# Fitting a nanobody to an ATP synthase subunit domain

How can a binder cover exposed hydrophobic side chains while accommodating the charged groups and backbone edges beside them? That is the problem posed by this largely β-strand site on an ATP synthase F1 complex delta/epsilon subunit N-terminal domain-containing protein from unclassified Candidatus Saccharibacteria. All structures and effects here come from a prediction model, and real binding may differ.

Target: MRPTKTIGVKIYSPSKVYFDGQALTFSAVNDTGPFDILPRHKNFMSLLRPCNIRIRKPDNLEFVLPISRGVLHVKQDKVTVFLDI

Starting nanobody: EVQLVESGGGLVQAGGSLRLFCAASGFTSDVPFSAWLRQAPGKRREWVALIFEGDMTYYADSVKDRFTISRDNAKNTVSLQMNSLKPEDTAIYFCARLTESDDLLWGQGTQVTVSS

Predicted starting complex, target first:
Amino acid sequence: MRPTKTIGVKIYSPSKVYFDGQALTFSAVNDTGPFDILPRHKNFMSLLRPCNIRIRKPDNLEFVLPISRGVLHVKQDKVTVFLDI
Amino acid sequence: EVQLVESGGGLVQAGGSLRLFCAASGFTSDVPFSAWLRQAPGKRREWVALIFEGDMTYYADSVKDRFTISRDNAKNTVSLQMNSLKPEDTAIYFCARLTESDDLLWGQGTQVTVSS
Repeated sequence: MRPTKTIGVKIYSPSKVYFDGQALTFSAVNDTGPFDILPRHKNFMSLLRPCNIRIRKPDNLEFVLPISRGVLHVKQDKVTVFLDI
Repeated sequence: EVQLVESGGGLVQAGGSLRLFCAASGFTSDVPFSAWLRQAPGKRREWVALIFEGDMTYYADSVKDRFTISRDNAKNTVSLQMNSLKPEDTAIYFCARLTESDDLLWGQGTQVTVSS
């Protein structure tokens, strides 16, 4: 059986972990507009605009986190977000 | 076992400068992310500066143009140069970095006190 490809997502503020899990997709908004991160996404760093981060989990349920700003880092199927900077 | 140790804190007059250092042990040298955060009395902890691979840096608005984060990968250290210090910069300063498993760790902190 071949596992469904996922990305690891971690979302931090200075005091709290808001998400730590696997995802099928990660969606947010930057200065160029809405974007999605899927498995095998290229290396990428971006400032995030106010938006709802949307994470589709492997069970097909969605996690939604409203944010005001942050920094996103994508490398090797890992998405890390640093909120409120 | 991984450890982060901050140093360089102290008492300084407003307008002065300090340089903080963060030494890491137990990490391999390939670190994609390091940061400084701070917590003032009665306030929430806040990011101060971030540094990523390729020396891409981000700063809180309140410290932009006054503070500089840098790293020395050969010595496995991260530093924070703090210039034009203000009383509002008084806080415990922590360094942070991601482990190999991408868990965020931070040290015990170093006190910075800026007198008017």

Numbering is sequential along each chain, not by an antibody scheme. Each mutant edits the incumbent, the best binder so far, and is compared with it.

## 1. Pro32→Leu

Problem: Pro32, in the binder's CDR1, has no lasting target contact. What does leucine do here?

Solution: The predicted effect is negative. Leucine only grazes target Lys75. Binder Tyr58 gains contact with target Ile85, but CDR3 loses backbone hydrogen bonds to target Lys10 and Tyr12. Removing proline may unsettle the neighbouring loops.

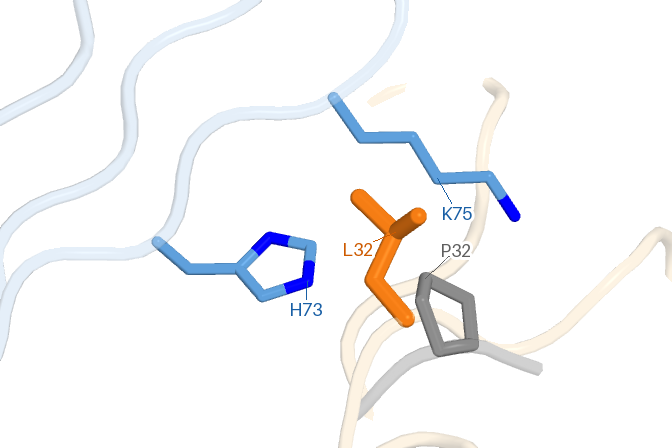
Pro32→Leu near His73 and Lys75, with the old side chain gray, the new one orange and target residues blue. The close-ups each come from a single predicted structure, whose polar contacts are dashed; the text follows the consensus of the predictions, so the two can differ.

## 2. Leu50→Ile

Problem: Leu50, in CDR2, rests against target Val71, Phe82 and Ile85. Can its isomer stand in?

Solution: The edit is expected to reduce affinity. Isoleucine merely brushes Val71 and Phe82, and binder Tyr58 shifts from target Met45 toward Ile85. Branching nearer the backbone probably fills this hydrophobic patch less well.

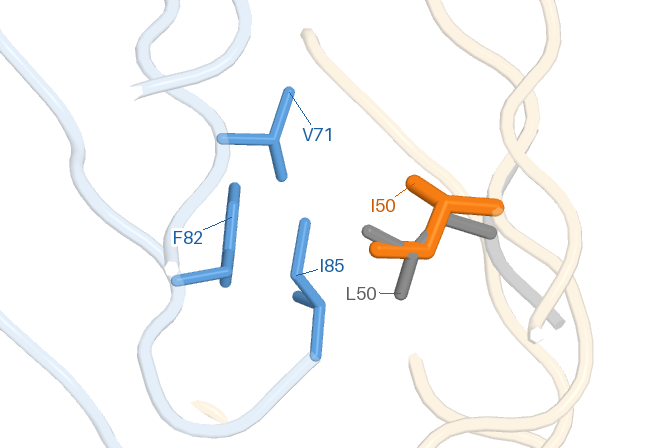
Leu50→Ile with target Val71, Phe82 and Ile85.

## 3. Ser101→Leu

Problem: Ser101, in CDR3, forms a backbone hydrogen bond with target Lys10. How does leucine fare?

Solution: It is expected to hurt. Leucine hardly reaches Lys10, and both residue 101 and binder Asp102 lose their backbone bonds to it. A bulky hydrophobic group may disturb the loop's alignment with the target strand.

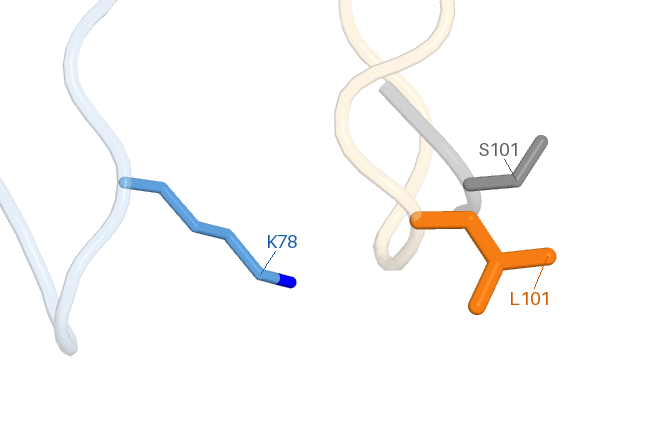
Ser101→Leu with target Lys78.

## 4. Leu98→Met

Problem: Leu98, in CDR3, leans on target Tyr12. What follows from an unbranched replacement?

Solution: This is predicted to diminish binding. Methionine meets target Phe82 instead, while binder Ser101 and Asp102 loosen their hold on target Lys10. The new contact apparently does not repay those losses.

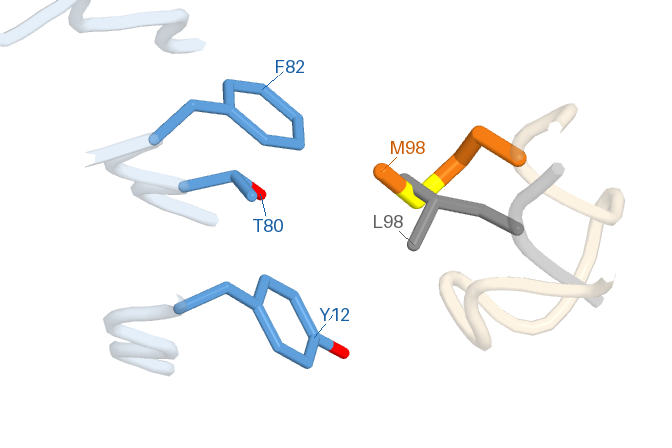
Leu98→Met among target Tyr12, Thr80 and Phe82.

## 5. Phe52→His

Problem: Phe52, in CDR2, spans target Met45, Val71, His73 and Phe82. Does a smaller, polar ring suit this spot?

Solution: The predicted effect is strongly negative. Histidine retains only Met45, and binder Leu50 parts from target Phe82 and Ile85. Histidine likely covers this nonpolar surface poorly, weakening the adjacent packing too.

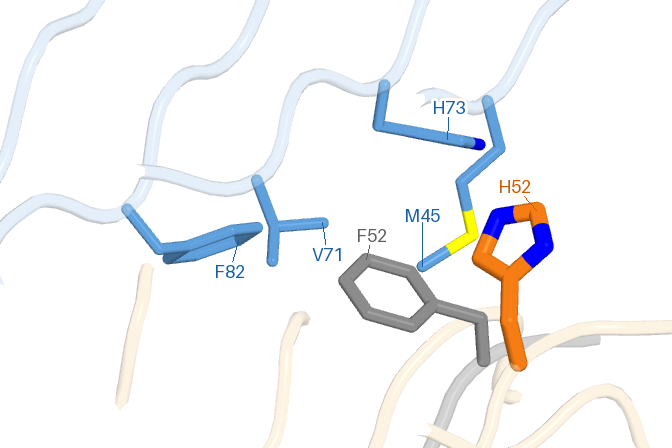
Phe52→His with target Met45, Val71, His73 and Phe82.

## 6. Phe52→Pro/Asp103→Met

Problem: Phe52 covers the patch around target Val71. Asp103, in CDR3, forms a salt bridge with target Lys10 but lies near the like-charged target Asp20. What happens when both change?

Solution: The pair is expected to hurt. Proline touches only target Met45, and the new methionine finds no stable partner. Lost packing and the lost salt bridge could each contribute.

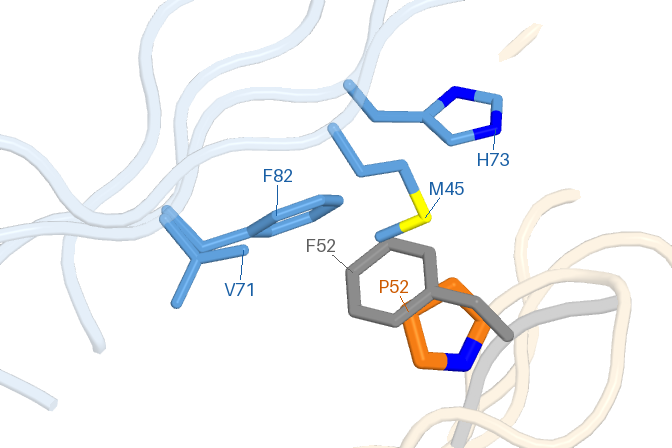
Phe52→Pro with target Met45, Val71, His73 and Phe82.

## 7. Phe33→Met

Problem: Phe33, in CDR1, sits against target Phe82. What comes of trading its ring for a flexible chain?

Solution: The edit is expected to enhance affinity, and this mutant becomes the incumbent. Methionine keeps the Phe82 contact, and binder Leu104 gains a backbone hydrogen bond to target Tyr12. A more pliable neighbour may let CDR3 settle against the strand.

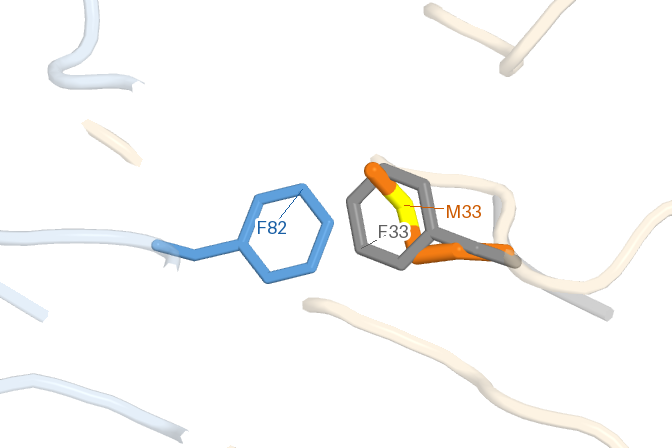
Phe33→Met beside target Phe82.

## 8. Phe52→Tyr/Asp102→Arg

Problem: Phe52 contacts target Met45, Val71, His73 and Phe82. Asp102, in CDR3, makes backbone bonds to target Lys10 and Tyr12 and a salt bridge with Lys78. How do an added hydroxyl and a reversed charge play out?

Solution: Together they are predicted to diminish binding. Tyrosine loses Val71 and Phe82, and binder Glu53 loses its hydrogen bond to His73. Arginine preserves the backbone bonds but brings positive charge close to Lys78. Poorer packing, repulsion or both may be responsible.

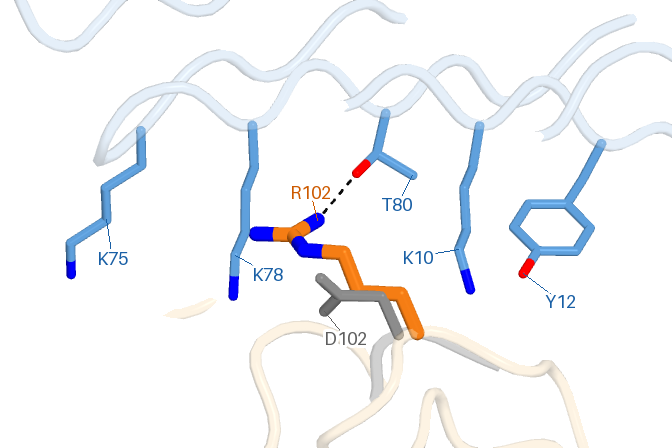
Asp102→Arg with target Lys10, Tyr12, Lys75, Lys78 and Thr80.

## 9. Leu50→Glu/Glu100→Asp

Problem: Leu50 lies on target Val71, Phe82 and Ile85, while Glu100, in CDR3, just skims target Lys78. What is the result of these edits?

Solution: The predicted effect is negative. Glu50 keeps only Ile85, and Asp100 still skims Lys78. A carboxylate in a hydrophobic patch is the likelier cause, though neither edit is tested alone.

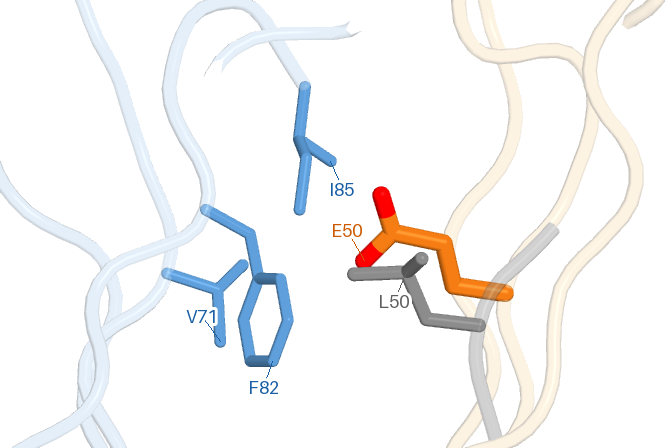
Leu50→Glu with target Val71, Phe82 and Ile85.

## 10. Leu50→Lys/Asp103→Gln

Problem: Leu50 has the same hydrophobic partners, and Asp103 pairs with target Lys10. How do a positive side chain and a neutral amide compare?

Solution: This mutant is expected to reduce affinity sharply. Lysine reaches target Phe82 and Ile85 but misses Val71. Glutamine gives up the salt bridge and only grazes target Tyr12. Burying a charge while breaking an ion pair plausibly compounds the cost.

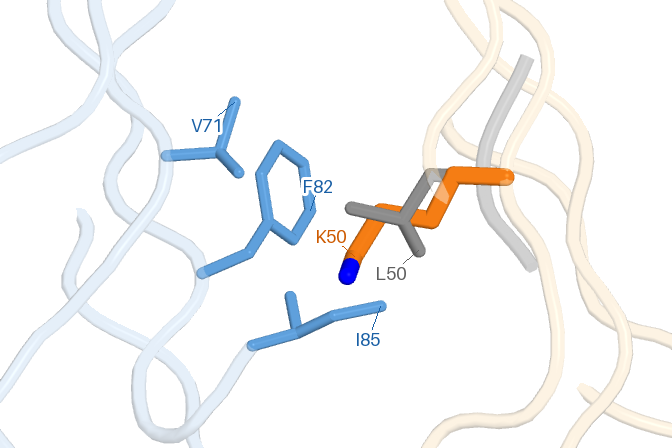
Leu50→Lys with target Val71, Phe82 and Ile85.

## 11. Leu104→Phe

Problem: Leu104, in CDR3, both nestles against target Tyr12 and bonds to it through the backbone. What does an aromatic ring bring?

Solution: It is expected to hurt considerably. Phenylalanine still touches Tyr12, but the hydrogen bond disappears. The larger ring may push the backbone out of position.

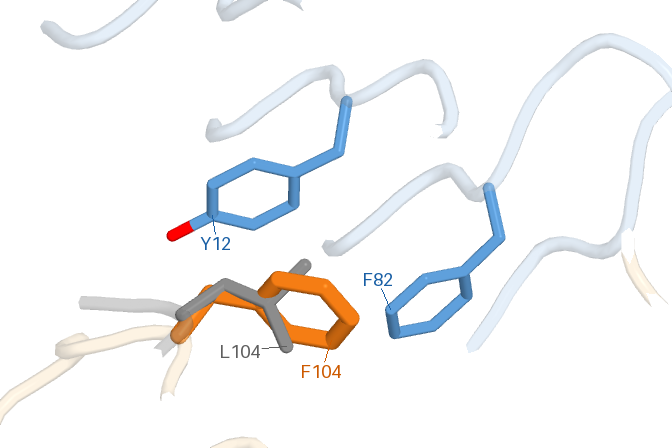
Leu104→Phe with target Tyr12 and Phe82.

## 12. Tyr58→Phe/Ser101→Asp

Problem: Tyr58, in CDR2, covers target Met45, Leu47 and Val71, and Ser101 has its backbone bond to target Lys10. What does removing a hydroxyl and adding a charge do?

Solution: The combination is predicted to boost binding, so both edits enter the incumbent. Both residues keep their contacts, although binder Leu50 slips off Val71. Phenylalanine may suit the nonpolar patch and aspartate the nearby lysines, but no new contact explains the gain, and neither edit can be credited alone.

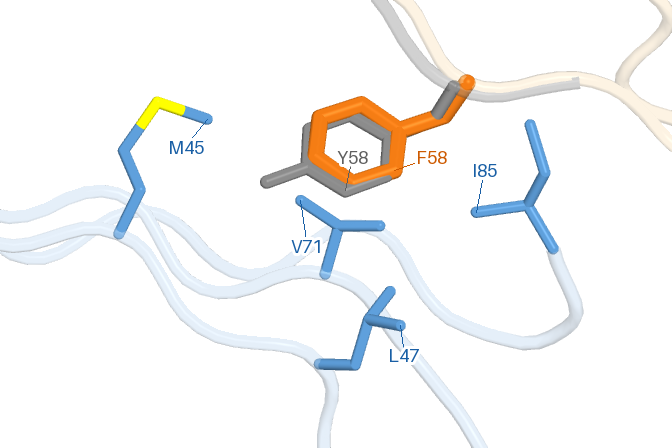
Tyr58→Phe with target Met45, Leu47, Val71 and Ile85.

## 13. Tyr59→Asn/Leu104→Pro

Problem: Tyr59, in CDR2, lightly touches target Ile85, while Leu104 contacts and hydrogen-bonds to target Tyr12. How does this double mutant fare?

Solution: Its predicted effect is strongly negative. Asparagine makes no lasting contact. Proline stays against Tyr12, but both it and binder Asp102 lose their backbone bonds to that residue. Proline lacks a backbone NH and constrains the chain, making it the likelier cause, although the edits are not separated.

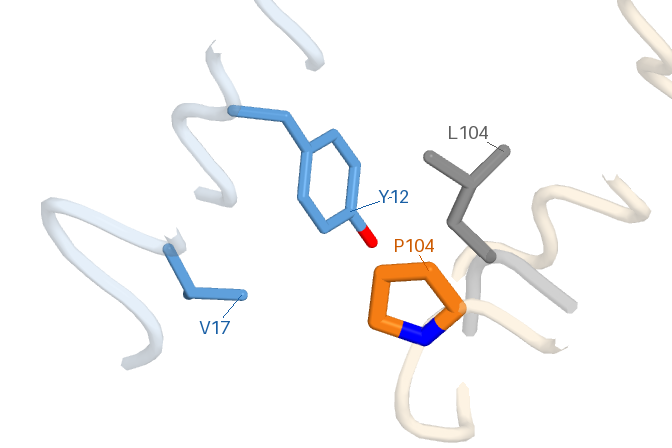
Leu104→Pro with target Tyr12 and Val17.

## 14. Phe52→Leu

Problem: Phe52 still bridges target Met45, Val71, His73 and Phe82. Can an aliphatic side chain do its job?

Solution: Leucine is predicted to diminish binding greatly. Only the Met45 contact remains, and binder Glu53 loses its hydrogen bond to His73. Hydrophobicity evidently needs to come with the reach and shape to cover the patch.

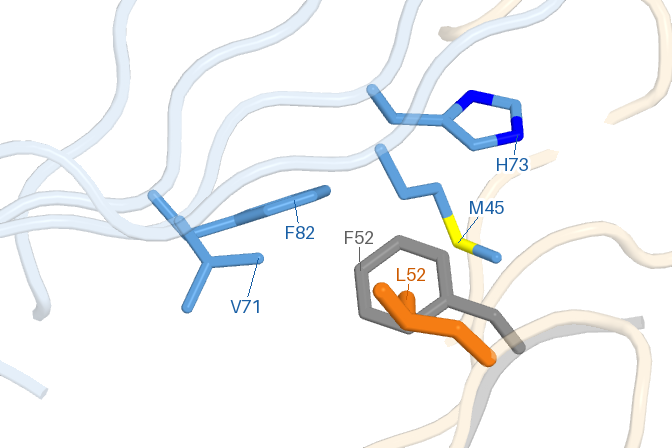
Phe52→Leu with target Met45, Val71, His73 and Phe82.

## 15. Pro32→His

Problem: In the incumbent, Pro32 brushes target His73. What does an imidazole ring change?

Solution: The predicted effect is neutral, and the incumbent stays. Histidine makes fuller contact with His73. That may offset the loss of proline's rigidity, whereas leucine earlier added almost no contact of its own.

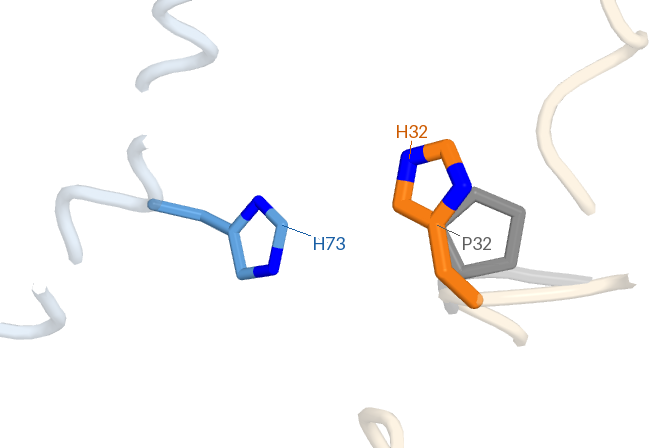
Pro32→His beside target His73.

## 16. Phe52→Met

Problem: How does a long, flexible side chain compare with Phe52 against target Met45, Val71, His73 and Phe82?

Solution: The edit is expected to reduce affinity. Methionine holds Met45, His73 and Phe82 but, like every replacement tried here, misses Val71. Its length seems to recover only part of what the flat phenyl ring supplies.

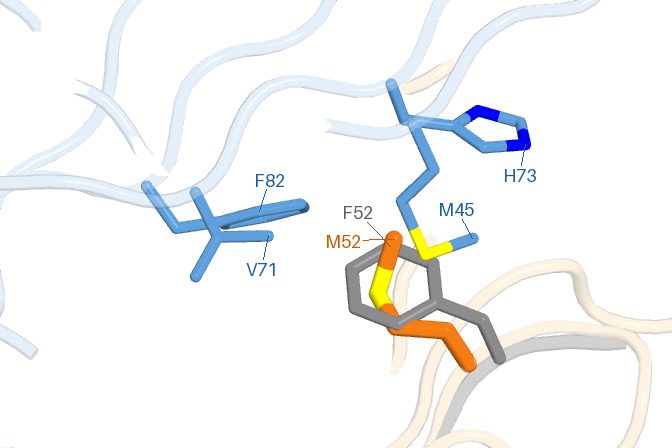
Phe52→Met with target Met45, Val71, His73 and Phe82.

## 17. Asp102→Ile

Problem: Asp102 now rests against target Lys10 and makes a backbone bond to target Tyr12. What happens with a branched hydrophobic residue?

Solution: It is expected to help, and the mutant becomes the incumbent. Isoleucine keeps both interactions and adds target Val9 and Lys78, while binder Leu98 gains target Thr80. Binder Glu100 and Asp101 lose backbone bonds to Lys78 and Lys10, respectively. Isoleucine favors strand geometry and can lie along the lysines' hydrocarbon stems, which probably outweighs those losses.

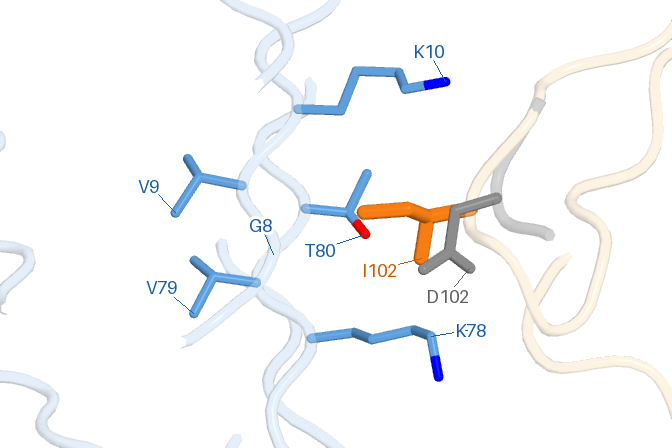
Asp102→Ile with target Gly8, Val9, Lys10, Lys78, Val79 and Thr80.

## What this target wants

The best design overall carries Phe33→Met/Tyr58→Phe/Ser101→Asp/Asp102→Ile. It is predicted to bind far better than the starting nanobody, with a confidently modelled interface.

Final sequence: EVQLVESGGGLVQAGGSLRLFCAASGFTSDVPMSAWLRQAPGKRREWVALIFEGDMTFYADSVKDRFTISRDNAKNTVSLQMNSLKPEDTAIYFCARLTEDIDLLWGQGTQVTVSS

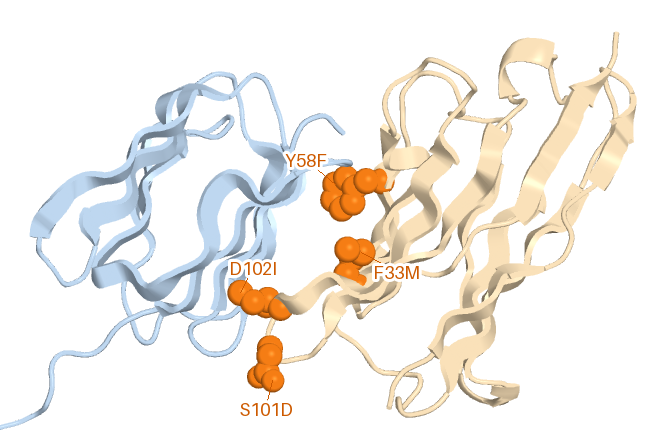
The final complex, with the target pale blue, the binder pale orange and side chains that differ from the start as orange spheres.

The predictions favor close-fitting nonpolar side chains over target Met45, Leu47, Val71, Phe82 and Ile85. On the binder, that means methionine at 33, leucine at 50, phenylalanine at 52 and leucine at 98. Phenylalanine at 58 and aspartate at 101 are supported only as a pair.

Along target Val9 to Tyr12, they favor a CDR3 that keeps its backbone bonds to Tyr12, with isoleucine at 102, leucine at 104 and Asp103 paired with target Lys10. Other contacts persist untested: binder Leu37, Arg45 and Trp47 surround target Pro14, binder Glu53 bonds to target His73, and binder Asp61 pairs with target Arg69.

The predictions argue against replacing Phe52, β-branching at 50, leucine at 32 or 101, and phenylalanine at 104. Charge at 50, arginine at 102, loss of the Asp103 salt bridge and proline at 104 also look unfavorable, though each appears only alongside another edit.